Designing a minibinder against a Frisingicoccus response regulator

The target is a response regulator from Frisingicoccus sp., possibly a single domain of it: MKILHLEDDVFKRKKIERILCSAGADHSVWVKNLEDGIICIEEAQNKSEPYDLIISDMYYPLKDGGRETEAGTMLLSILKDKGIDTPVIICSSARLRIPEAYECLWYSENSNWDRQLESLLRKIQEK

The starting binder is: MTEEEINRAIRITDRLKNSVISRYKRIKRTGDDAAKQALIDIFEELMDIREAYAAMRERLRSQ

Every structure and change in binding described here comes from computer prediction, with nothing measured in the lab.

Is binding lost with K17->E? No, it is predicted to rise greatly. K17, on the binder's first helix, puts a positive charge beside the target's K15. Glutamate turns that likely repulsion into a salt bridge, and the gain comes even though the binder's R50 now sits near K15. This mutant becomes the best design so far.

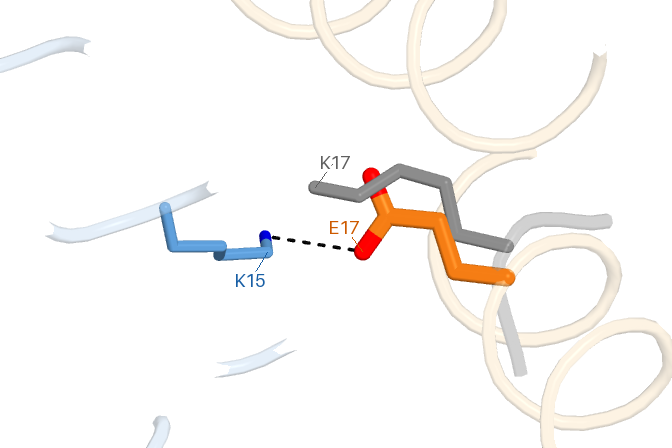
K17->E beside the target's K15, with the old side chain gray, the new one orange and target residues blue. Each close-up shows one of several predicted models, with close polar atoms joined by dashes; only those that persist from model to model count as bonds in the text.

Does F43->V cost us anything? Yes, predicted binding drops. On the second helix, F43 lies against the target's F11 and K15. The smaller valine reaches only F11, and the binder's V20 loses touch with F11, suggesting that the ring fills space valine cannot. We keep F43.

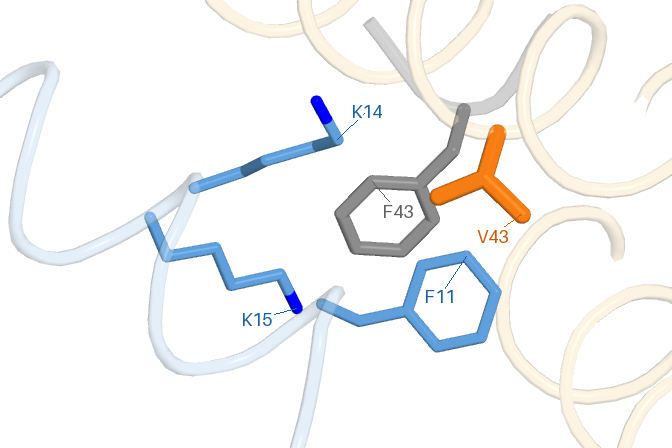
F43->V with the target's F11, K14 and K15.

How would you characterise V20->W, Y24->F, E44->F and E58->W together? As very unfavourable for predicted binding. Before the edits, the binder's V20 and Y24 rest on the target's F11, and E44 pairs with its K14. Added bulk and a lost charge may both hurt, but the mutant has no reliable placement to examine, and we drop it.

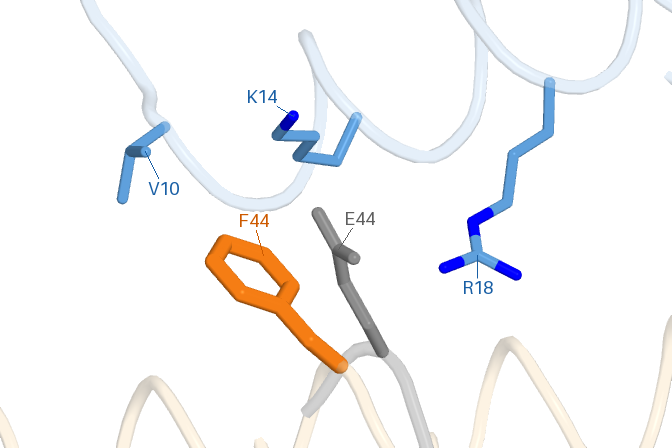
E44->F with the target's V10, K14 and R18.

What do E17->D, L39->F, E44->V and E51->S do to binding? They are predicted to impair it severely. The binder loses its salt bridges from positions 17, 44 and 51 to the target's K15, K14 and R18, respectively. F39, like the leucine before it, only grazes the target's F11. The lost charge pairs are the likely cause, and no edit is kept.

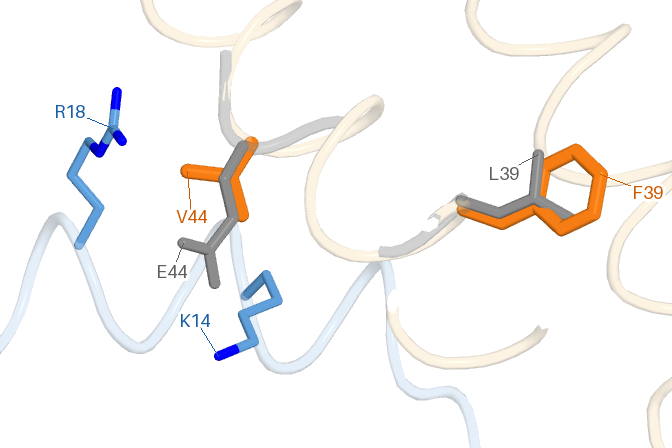
E44->V and L39->F with the target's K14 and R18.

Is binding lost with E17->K, V20->F, F43->V and M47->K? Yes, the predicted decline is steep. The binder's M47 normally lies across the target's K14, K15 and R18, an unwelcoming place for lysine. The mutant settles in a different pose, with both new lysines pairing with the target's E70, V43 against its Y59, and F20 making no lasting contact. We discard it.

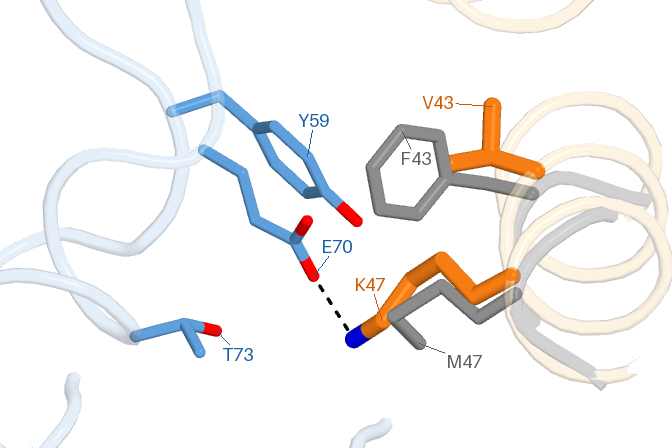
M47->K and F43->V with the target's Y59, E70 and T73, the old binder laid onto the new pose.

Is there a price for F43->M? Yes, a heavy one in predicted binding. Like valine, methionine touches the target's F11 but misses K15, so a greasy side chain alone seems insufficient. The contacts do not explain why this loss is larger than valine's. F43 stays.

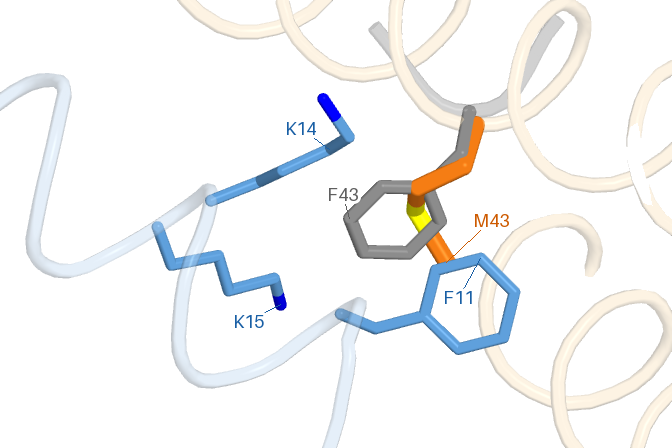
F43->M with the target's F11, K14 and K15.

What is the effect of I12->T, N18->R, K25->R and E44->D? It is favourable: predicted binding improves. The binder's N18 only brushes the target's E109, whereas arginine lies against it and forms a salt bridge. R25 just reaches the target's D9, D44 preserves the bridge to K14, and F43 gains contact with K14. Position 12 stays off the interface. No single edit can claim the credit, and all four enter the best design so far.

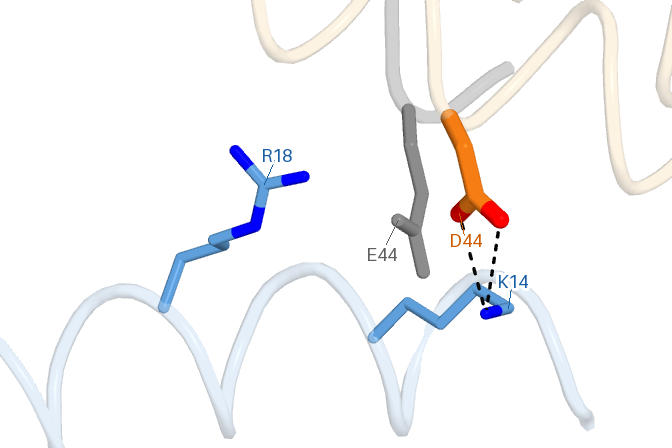
E44->D with the target's K14 and R18.

What happens to binding with Y24->W, F43->H, D44->T and E51->F? It is predicted to weaken sharply, leaving no trustworthy pose. The edits alter two binder rings that meet the target's F11 and remove the acids paired with its K14 and R18. Any of these could be responsible, and none is carried forward.

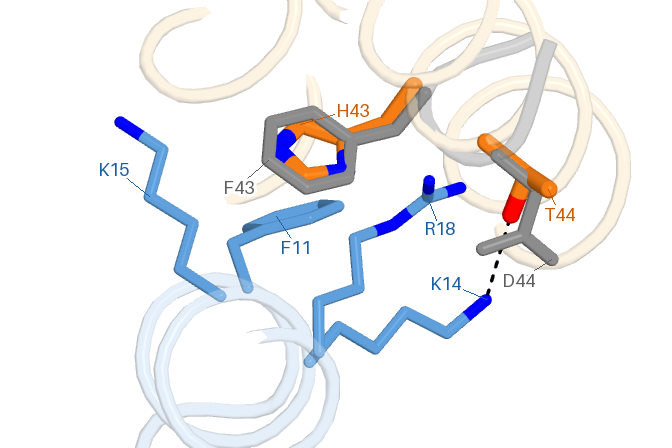
F43->H and D44->T with the target's F11, K14, K15 and R18.

Do we lose binding with T30->S, I40->L and E58->D? No, we are predicted to gain it. D58, late in the second helix, forms a salt bridge with the target's R115, where glutamate has no stable contact. L40 covers the target's V10 and F11 as isoleucine does, and loop position 30 remains out of contact. The new bridge may be what helps, although it is not tested alone. This is now the best design so far, in which D44 pairs with the target's K14 without packing against it, and R25 bridges to D9.

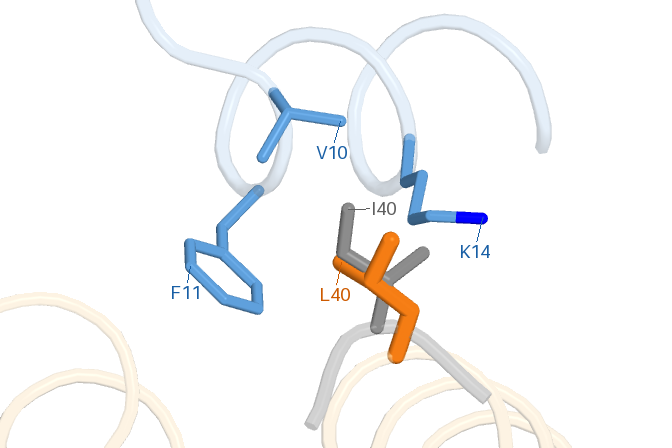
I40->L with the target's V10, F11 and K14.

Do R25->D, D44->L and E51->D cost us anything? Yes, a great deal of predicted binding. D25 gives up the bridge to the target's acidic D9, and L44 touches its K14 but cannot pair with the charge. D51 still bridges to the target's R18 but no longer lies along it, and the binder's F43 loses K14. The two broken bridges are plausible culprits, and we keep none of the edits.

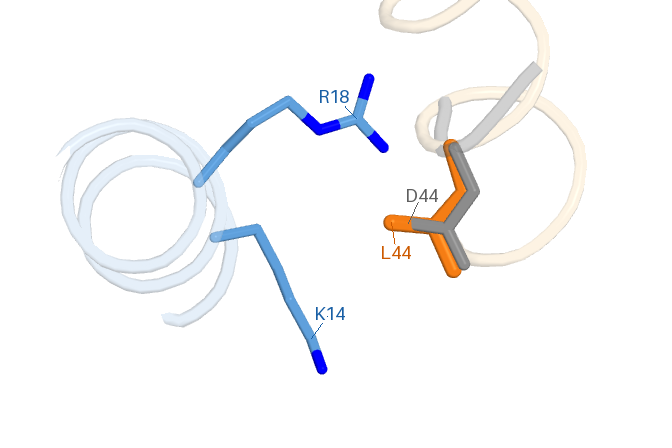
D44->L with the target's K14 and R18.

How would you describe the effect of R18->I, I21->V, R25->L and F43->H? Predicted binding suffers badly. The binder loses the arginines that pair with the target's E109 and D9, while two side chains on its F11 become smaller or more polar. Without a dependable pose we cannot apportion blame, and the mutant is set aside.

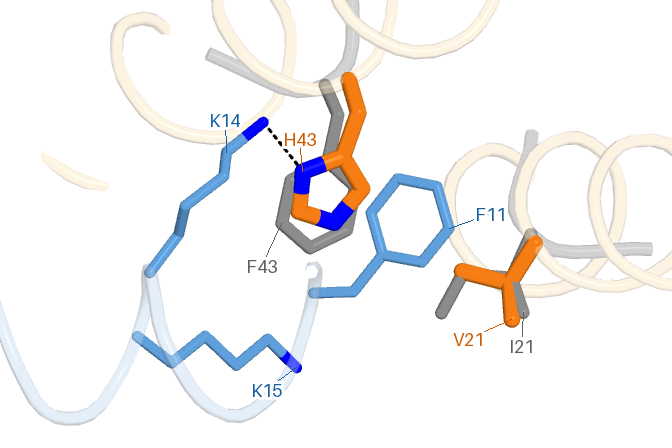
F43->H and I21->V with the target's F11, K14 and K15.

What does R18->H do to the binder? It leaves predicted binding about the same. Histidine replaces the salt bridge to the target's E109 with a hydrogen bond, and the binder's D44 gains a hydrogen bond, involving backbone, with the target's own R18. The salt bridge seems dispensable, but with nothing gained we keep arginine.

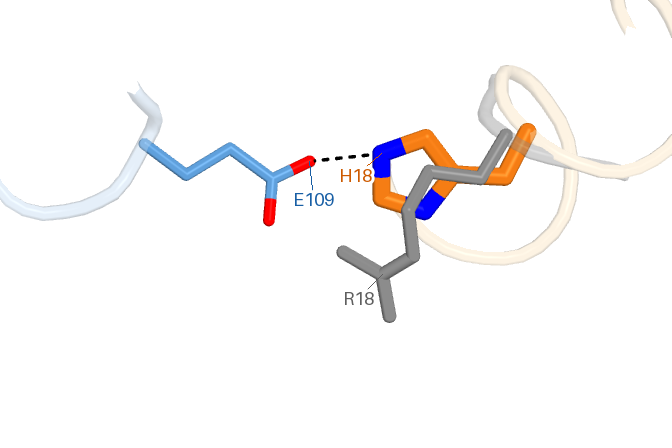
R18->H with the target's E109.

Is binding lost with R18->M, M47->E and R61->S? Yes, it is predicted to fall a long way. M18 lets go of the target's E109, and S61 removes a positive charge near its R115. E47 bridges to the target's K15 but loses methionine's contact with K14. Perhaps this site needs an uncharged chain along the nonpolar stems of those lysines, though the three edits cannot be separated. We pass over this mutant.

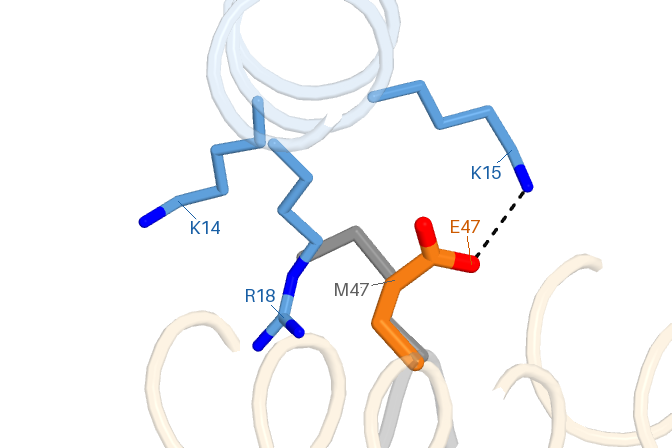
M47->E with the target's K14, K15 and R18.

Do we pay for I21->Y, M47->F and R50->Y? Yes, predicted binding falls sharply, and no convincing pose emerges. Replacing the binder's R50 removes a like charge near the target's K15, but rings may crowd the spots where I21 meets the target's F11 and flexible M47 meets its basic residues. The edits are dropped.

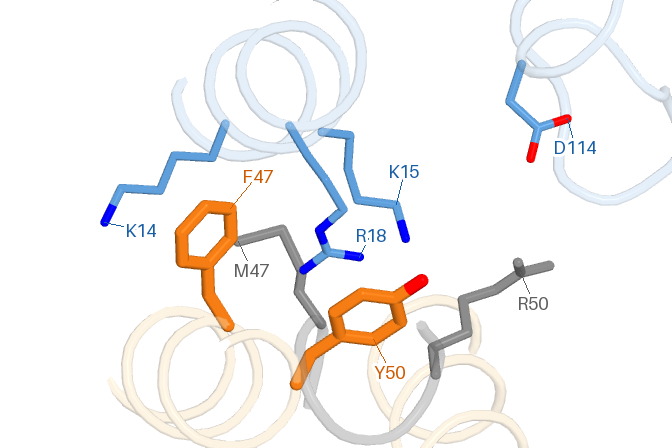
M47->F and R50->Y with the target's K14, K15, R18 and D114.

How should we characterise R18->Q? As neutral: predicted binding is essentially unaltered. Glutamine makes no sustained contact with the target, so arginine's hold on the target's E109 apparently adds little. That also casts doubt on N18->R as the source of the earlier gain. Arginine stays.

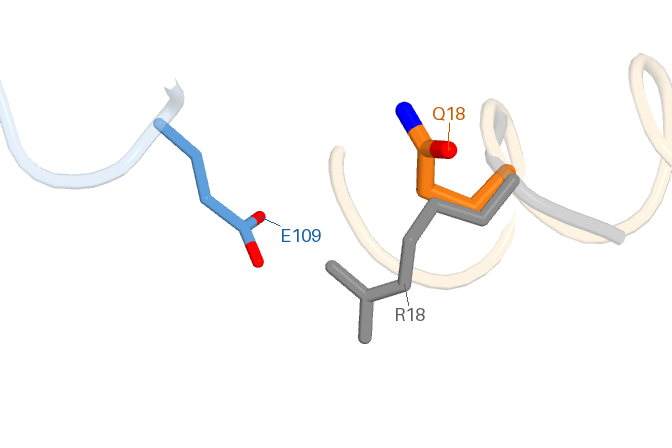
R18->Q with the target's E109.

And what does R18->K do? Predicted binding barely changes. Lysine keeps the salt bridge to the target's E109 without arginine's close packing, which again suggests a tolerant position. The best design so far stands.

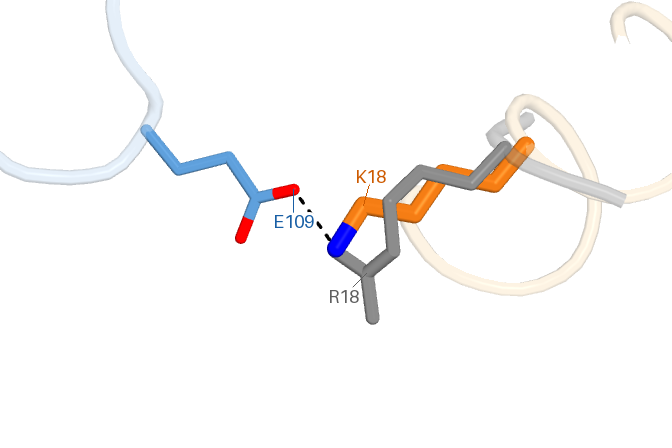
R18->K with the target's E109.

The best design overall carries I12->T, K17->E, N18->R, K25->R, T30->S, I40->L, E44->D and E58->D. It has a confidently modelled interface and is predicted to bind far better than the start: MTEEEINRAIRTTDRLERSVISRYRRIKRSGDDAAKQALLDIFDELMDIREAYAAMRDRLRSQ

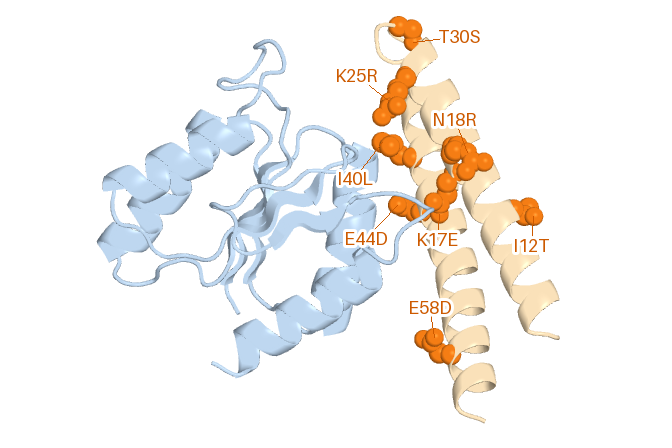
The final complex, with the target pale blue, the binder pale orange and side chains that differ from the start as orange spheres.

So what does this target want? The predictions favor a nonpolar surface over its V10 and F11, supplied by the binder's I21, Y24, L40 and F43, with F43 and M47 also lying along its basic side chains. Phenylalanine at 43 outperforms both valine and methionine.

Around that core, the predictions favor acids facing the target's positive charges: binder E17 for K15, an acid at 44 for K14, D48 and E51 for R18, and D58 for R115. Only E17 has its benefit shown in isolation. The binder's R25 may help by pairing with the target's D9, while binder position 18 accepts arginine, lysine, histidine or glutamine about equally.

The predictions argue against lysine at binder position 17 and against giving up F43. Less certainly, since these edits come in groups, they also discourage removing the interface acids, charging position 47, and adding bulky rings at 20, 21 or 47.